Biochemist: The target is a PABS domain-containing protein from Pseudomonadota: MLGKWRLHRVFDREDSVDISEKDGIRSLHLGSDTVQSSMRLSDPVELVLSYTRAMMGFLLFVPEPGKVALIGLGGGSLPKFIRHHFPLARITVIENNAAVITVARTHFEVPDDDDTFSVVLGQGERWVAEEAAACDVLMIDGYNGRQQAGELATEDFYVHARKALSRDGVLVVNLWSSDRDFDVYLQRIERVFESVVTIPARRRGNMAVLAFARKPRELRWSKLRERAHELESRYGLEFQAMLDGVREFNPSSDKGLRI

The starting design is an 88-residue minibinder: SIEEFADVAAAMMKEFFEEMGIDDPDLYLIADRGDLLAVVVTWKPRNKERDREALKRIGAKYGLAVSDVSVFKDEKGKSVLAFRIKRQ

In silico complex, binder last:
């Protein structure tokens, strides 16, 4: 009958979770007018924002993800897309804001947990520090509308992220190319990972940074173009255009990537 | 005032905890644009539909509306029950 319980009152919180709708698109805002995530109401699994599409560029190098971890939920665009197209993949999302989780599930059609899909209230930096070889793909989207979360961009974080990945796994980080610390973050990633590829998002100045503990086996343009063709047919994303960006923004020769 | 709102919400939640047999919760009441976001953390497993029904019924007794009910886990494996409380 009588248990103890604790009441915590938080009345000075500055980061509200807001929802807007325009032209059949529902958008999530976190502490600013900046759109964090968008969902097309007629197709809730579509990747509406260009940066989310660029982040899926990892499929050019890791085409069959088995275990996917995501730090940062937003409106859940990436985990919904992955769950839909890779129904056997095991997906874990780590989000530190309970309001974001609630809104994602009630307004953005993020499914309830099941045997292969879970959303965990927790700290991403703690999760990677406590895991080893736990995922094939680790995706980081740690911007809060103004800046990168500092704890998700330290060299120590990237060292832990490398350990949390399987041998042939990939870290996928969303970075704003306009961020004044962009070069610092990229250099930290490059110090920890053997090979790094950047993929520009089609619009808006985001870069998807792919970091590999071990150099990918296939780096030839002819083979990557064949894979991009298959991936476009299967998943409906602009993989050929992503490869154009990869060639432009990364060390390369006429034959292939030189990472 | 937000303090008076939170006092009423806390009374509502005490009744909810007693009815559902939750004797070890942490309750967070977070101000959000005139509403409260409530977050309950407990080792006792939660059922979303049963909790939604009880929260709405009990909330009505206190003049409060409940919406956006969700259940998930924290990093320690504790159950998290989150929802929005509005004054009527």
């Amino acid at each position: 009958m009588l248990g103890k319980w604790r009441l915590h009152r938080v009345f000075d919180r500055e980061d509200s979770v807001d929802i807007s709708e325009k032209d059949g698109i529902r958008s999530l805002h976190l502490g600013s007018d900046t759109v964090q995530s968008s969902m097309r109401l007629s197709d809730p699994v579509e990747l509406v924002l260009s940066y989310t599409r660029a982040m899926m560029g990892f499929l050019l190098f890791v085409p069959e993800p088995g275990k996917v971890a995501l730090i940062g939920l937003g409106g859940g665009s990436l985990p919904k897309f992955i769950r839909h197209h890779f129904p056997l993949a095991r997906i874990t999302v780590i989000e530190n804001n309970a309001a974001v989780i609630t809104v994602a599930r009630t307004h953005f059609e993020v499914p309830d947990d099941d045997d292969t899909f879970s959303v965990v209230l927790g700290q991403g930096e703690r999760w990677v520090a406590e895991e080893a070889a736990a995922c094939d793909v680790l995706m980081i989207d740690g911007y809060n509308g103004r800046q990168q979360a500092g704890e998700l961009a330290t060299e120590d974080f990237y060292v832990h992220a490398r350990k949390a990945l399987s041998r042939d796994g990939v870290l996928v980080v969303n970075l704003w190319s306009s961020d004044r610390d962009f070069d610092v973050y990229l250099q930290r990633i490059e110090r920890v990972f053997e090979s790094v590829v950047t993929i520009p998002a089609r619009r808006r100045g985001n870069m998807a940074v792919l970091a590999f503990a071990r150099k990918p086996r296939e780096l030839r343009w002819s083979k990557l173009r064949e894979r991009a063709h298959e991936l476009e047919s299967r998943y409906g994303l602009e993989f050929q255009a992503m490869l154009d960006g990869v060639r432009e923004f990364n060390p390369s020769s006429d034959k292939g990537l030189r990472i | 005032s937000i303090e008076e709102f939170a006092d009423v919400a806390a009374a509502m939640m005490k009744e909810f905890f007693e009815e559902m047999g939750i004797d070890d919760p942490d309750l967070y009441l977070i101000a959000d644009r005139g509403d409260l976001l409530a977050v309950v953390v407990t080792w006792k497993p939660r059922n979303k539909e049963r909790d939604r029904e009880a929260l709405k019924r009990i909330g009505a007794k206190y003049g409060l509306a409940v919406s956006d009910v969700s259940v998930f886990k924290d990093e320690k494996g504790k159950s998290v029950l989150a929802f929005r409380i509005k004054r009527q």

How does it sit?

Structural biologist: Its first strand pairs with the target's strand from Arg6 to Val10, while its first helix covers target Trp5, Arg9 and Phe11. Its fourth strand lies against the target's helix around Thr102 and strand at Leu121. All structures and outcomes here are computed, not measured. Each candidate is compared with the template, the best design so far.

Biochemist: Is the predicted effect of L27H with D68I enhancing, neutral or detrimental?

Structural biologist: Strongly detrimental. In the template, strand residue Leu27 packs against target Trp5 and Leu7, and loop residue Asp68 against target Thr106. Polar histidine may suit that greasy patch poorly, but the candidate has no reliable pose, and either substitution could be responsible.

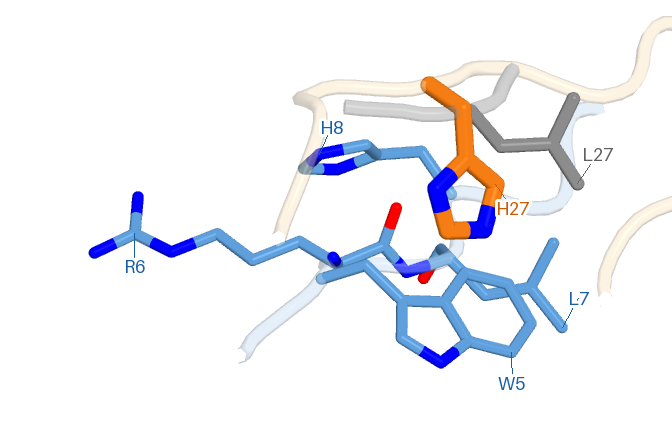
L27H overlaid on the template's pose near target Trp5, Arg6, Leu7 and His8, with the old side chain gray, the new orange and target residues blue. Here and below, any dashes link polar atoms that lie close in one sampled model; only those that persist from model to model count as bonds in the text.

Biochemist: Is predicted binding lower or higher after D7L?

Structural biologist: Much lower. Asp7, in the binder's first helix, forms a salt bridge with target Arg9. Leucine cannot, and no convincing complex emerges, suggesting that the charge pair matters.

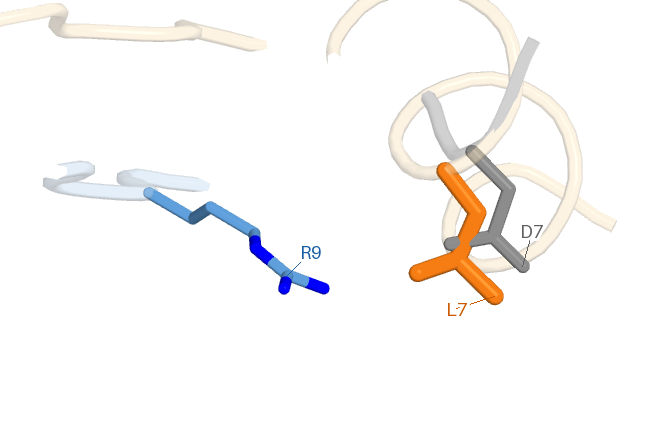
D7L beside target Arg9.

Biochemist: Is the F17M variant a weaker or stronger partner?

Structural biologist: Apparently neither, by prediction. Methionine rests on target Trp5 as phenylalanine does, so this helix position seems not to require a ring. The template keeps Phe17.

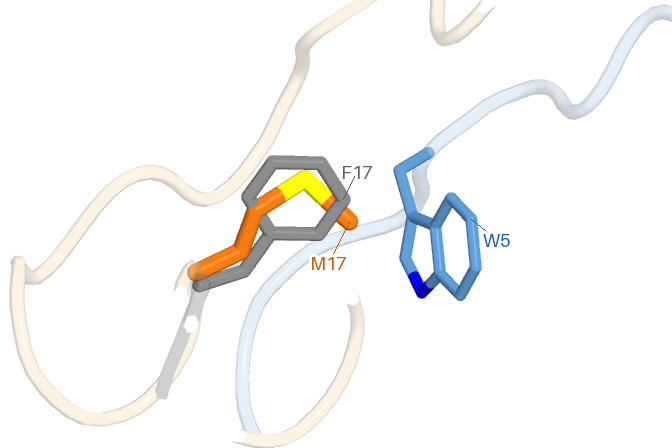
F17M beside target Trp5.

Biochemist: How would you classify R33A with D68R?

Structural biologist: As highly detrimental to predicted affinity. The binder's loop residue Arg33 touches target Ser16, hydrogen-bonds to the Val17 backbone and pairs with Asp18. Alanine lacks that reach and charge, while Arg68 reverses the charge beside target Thr106. The pose becomes uncertain, and I cannot separate the effects.

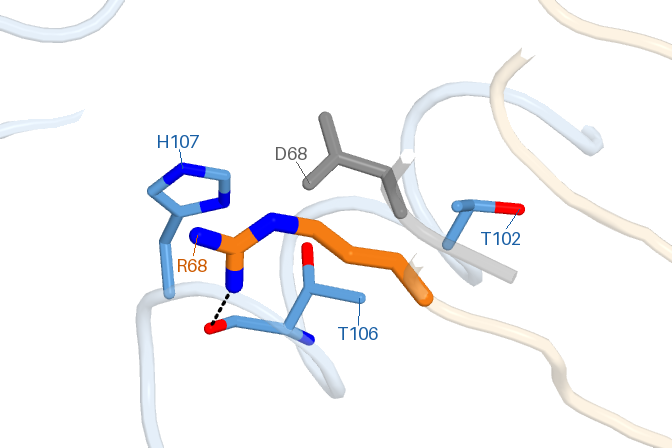
D68R near target Thr102, Thr106 and His107.

Biochemist: Does binding fall or rise with L27M and D68N?

Structural biologist: It is predicted to fall sharply. Methionine is still hydrophobic but lacks leucine's branched shape against target Trp5 and Leu7, and asparagine removes the charge near target Thr106. Without a dependable pose, the cause stays open.

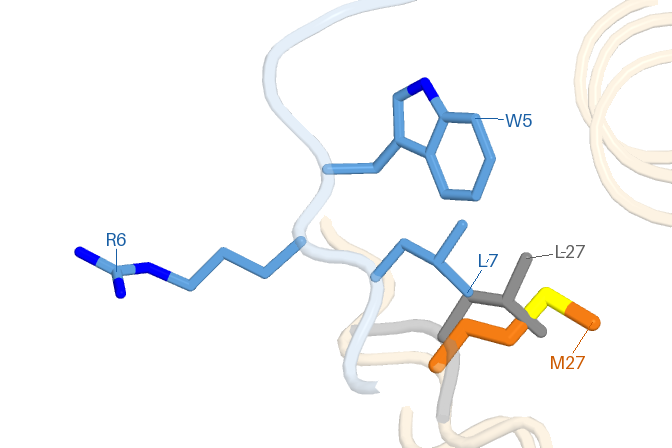
L27M beside target Trp5, Arg6 and Leu7.

Biochemist: Do D26W and D74W make a weaker or stronger partner?

Structural biologist: Far weaker, the prediction suggests, with no settled pose. On the binder's strands, Asp26 lies against target Arg6 and hydrogen-bonds to His8, while Asp74 only grazes target Val120 and Leu121. Bulky indoles may be hard to accommodate at either site.

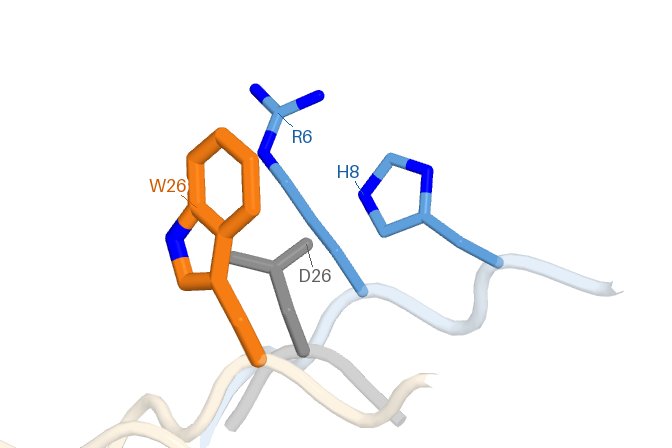
D26W beside target Arg6 and His8.

Biochemist: Are K14E and D68E together enhancing, neutral or detrimental?

Structural biologist: Enhancing, as modelled, and both enter the template. Helix residue Glu14 packs on target Trp5, which lysine only brushed. Glu68 keeps target Thr106 and, being longer than aspartate, also packs against and hydrogen-bonds to His107. Either could supply the gain, which comes despite binder Asp23 losing its backbone bond to target Lys4.

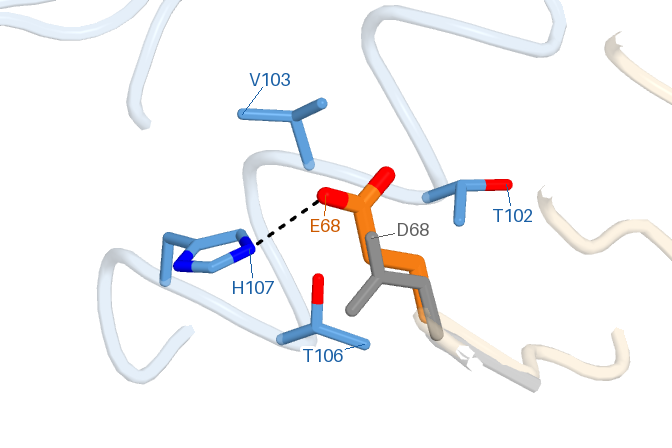
D68E near target Thr102, Val103, Thr106 and His107.

Biochemist: Is binding lower or higher after E68N?

Structural biologist: Predicted to be lower, so Glu68 stays. Asparagine touches and hydrogen-bonds to target Thr106 but misses His107, and binder Ala6 loses contact with target Arg9. Glutamate's length, charge or both seem useful.

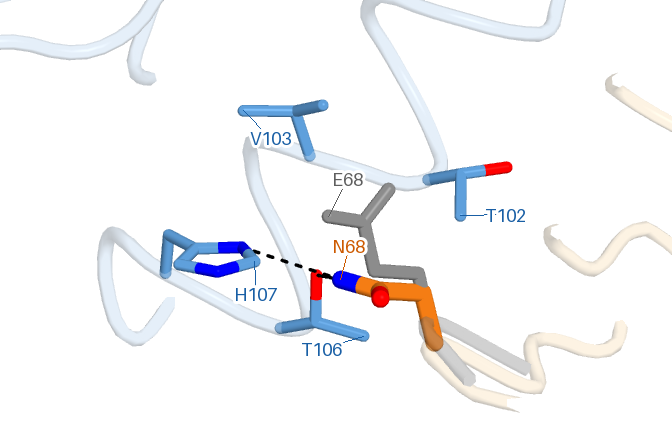
E68N near target Thr102, Val103, Thr106 and His107.

Biochemist: Is the variant with E3W and D7W weaker or stronger?

Structural biologist: Much weaker, in the model. Neither tryptophan finds a stable contact, so the first helix loses Glu3's packing on target Phe11 and Asp7's bridge to target Arg9. Binder Ala6 and Asp26 also lose packing, though Ala10 gains target Trp5. This agrees with D7L, without isolating position 7.

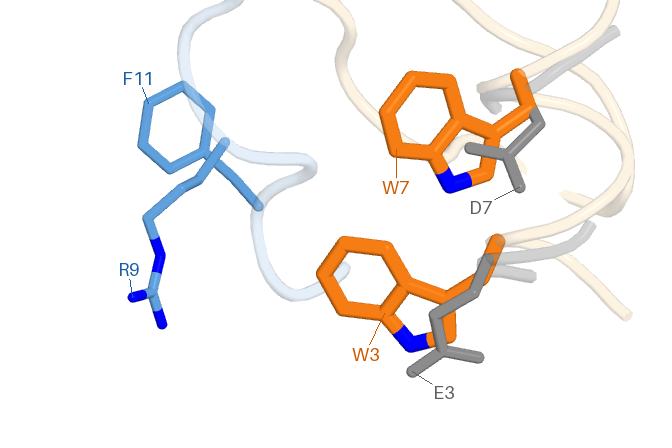
E3W and D7W near target Arg9 and Phe11.

Biochemist: How do you classify D23E with F72Y?

Structural biologist: Severely detrimental, by computation. Loop position 23 stays marginal, near target Lys4. Strand residue Phe72 nestles among target Ala98, Ile101 and Leu121, whereas tyrosine keeps Ile101 and trades the others for Arg105. Binder Arg33, Glu68 and Ser70 lose packing too. I suspect the hydroxyl suits this hydrophobic pocket poorly, but D23E may contribute.

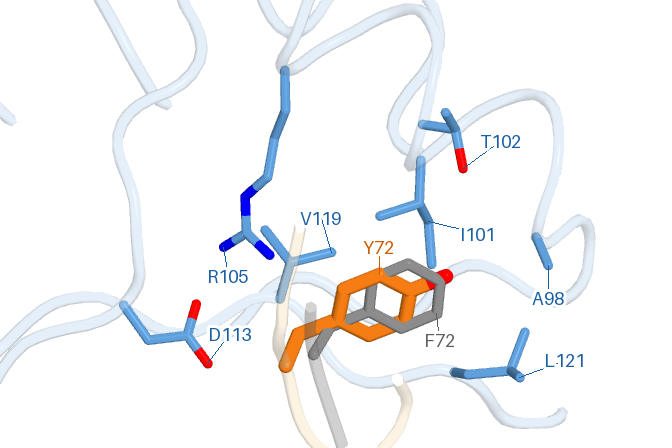
F72Y among target Ala98, Ile101, Arg105 and Leu121.

Biochemist: Is binding lower or higher with Y28D and L36N?

Structural biologist: The prediction is far lower, with no trustworthy pose. Aspartate removes the ring that binder Tyr28 lays against target His8. Leu36 hardly meets target Phe11, but a polar replacement might unsettle the binder's own sheet.

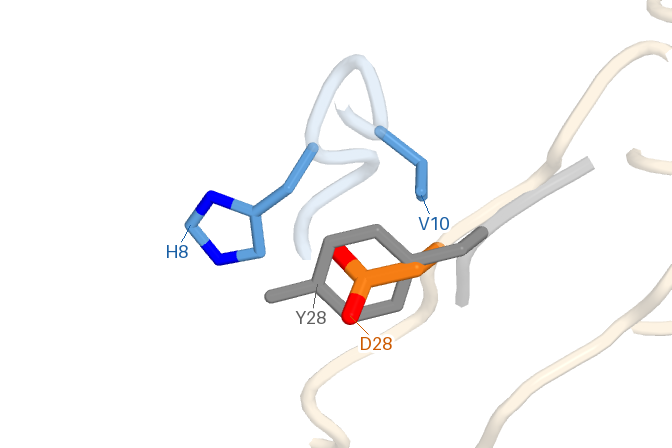
Y28D near target His8 and Val10.

Biochemist: Is P25V a weaker or stronger partner?

Structural biologist: Stronger, it appears from the model, and Val25 joins the template. Proline packs on target Trp5 and makes a backbone bond to Arg6. Valine gives up that packing but bonds to the backbones of both Lys4 and Arg6. Unlike proline, it has an amide hydrogen to donate, which probably extends the strand pairing and outweighs binder Asp26's lost packing on target Arg6.

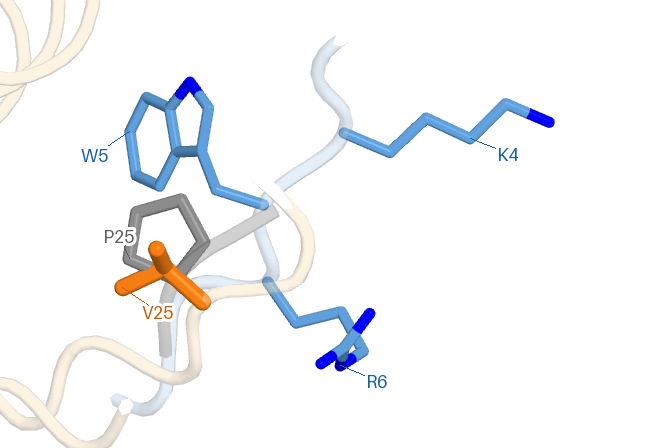
P25V beside target Lys4, Trp5 and Arg6.

Biochemist: What is the effect of E68K with D74F?

Structural biologist: Strongly detrimental to computed affinity. Lys68 loses the hydrogen bond to target His107 and scarcely reaches Thr106, while Phe74 merely keeps aspartate's contact with target Leu121. Binder Arg33, Leu37 and Glu75 also lose contacts. The charge reversal is a plausible cause, though not an isolated one.

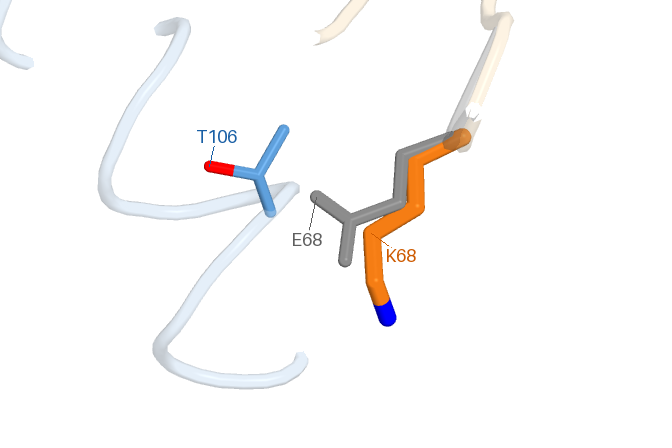
E68K near target Thr106, with the template overlaid on the candidate's pose.

Biochemist: Does S70V lower or raise binding?

Structural biologist: It raises predicted binding, so the template takes Val70. Both residues pack on target Thr102, and binder Glu68 actually loses its hydrogen bond to target His107, so the contacts don't explain the gain. Perhaps valine better suits the binder's strand and threonine's methyl group.

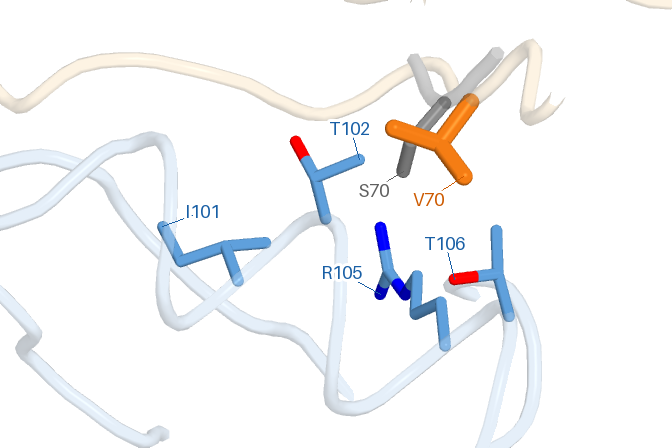
S70V near target Ile101, Thr102, Arg105 and Thr106.

Biochemist: Is E3D weaker or stronger?

Structural biologist: Apparently neither, as computed. Glu3 now only skims target Arg9 and Phe11. Aspartate forms a salt bridge with Arg9, and binder Ala6 regains that residue, but Asp7 already pairs with it, so another acid may add little. Glu3 stays.

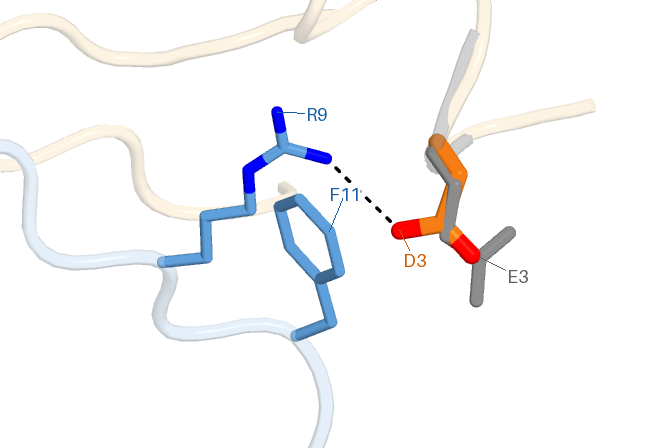
E3D near target Arg9 and Phe11.

Biochemist: Are D26F and E68D enhancing, neutral or detrimental?

Structural biologist: Markedly detrimental, by prediction. In this template, Asp26 forms a salt bridge with target Arg6 and hydrogen-bonds to His8; phenylalanine only leans on Arg6. The shorter Asp68 keeps target Thr106 but loses His107. Either loss could matter, and binder Ala6's renewed contact with target Arg9 does not compensate.

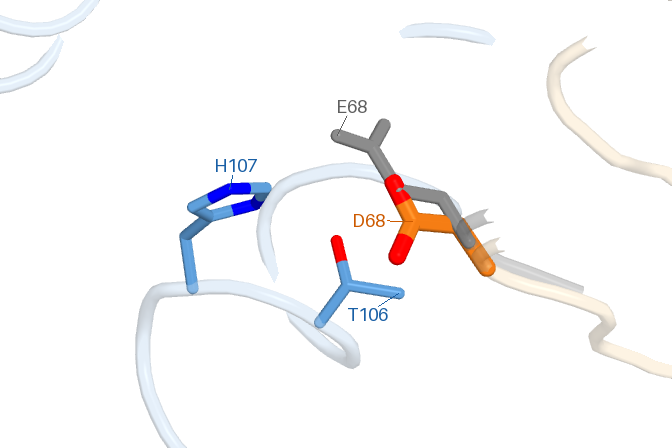
E68D near target Thr106 and His107.

Biochemist: Which design is best overall?

Structural biologist: The one carrying K14E, P25V, D68E and S70V. Its interface is confidently modelled, and it is predicted to bind far better than the start: SIEEFADVAAAMMEEFFEEMGIDDVDLYLIADRGDLLAVVVTWKPRNKERDREALKRIGAKYGLAVSEVVVFKDEKGKSVLAFRIKRQ

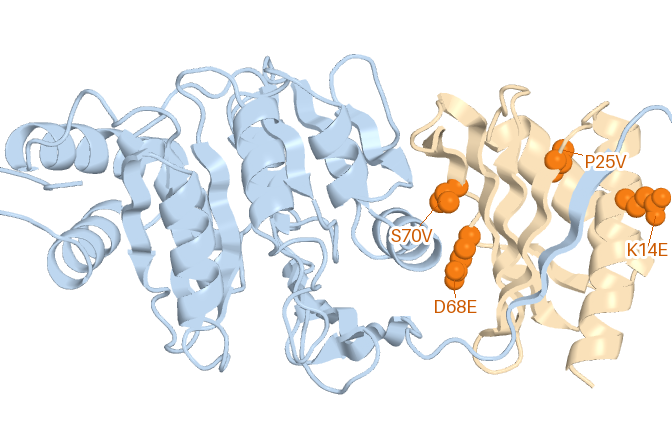
The final complex, with the target pale blue, the binder pale orange and side chains that differ from the start as orange spheres.

Biochemist: So what does this target want from a binder?

Structural biologist: The predictions favor a strand paired with the target from Lys4 to Val10, with a free backbone amide at binder position 25 and leucines at 27 and 29 against target Leu7. They favor complementary charges: Asp7 for target Arg9, Asp26 for Arg6 and Arg33 for Asp18. Phenylalanine or methionine at 17 can cover target Trp5, alongside Glu14.

On the other patch, they favor Phe72 in the hydrophobic pocket, Val70 against target Thr102, and Glu68 reaching target His107. Binder Lys73 and Glu75 bond to the backbone of target Leu121 throughout the start and final models.

They disfavor leucine at 7, proline at 25 and asparagine at 68. Bulky aromatics replacing acids, a positive charge at 68, tyrosine at 72 and replacements for Leu27, Tyr28 or Arg33 also look best avoided, though that evidence comes only from paired substitutions.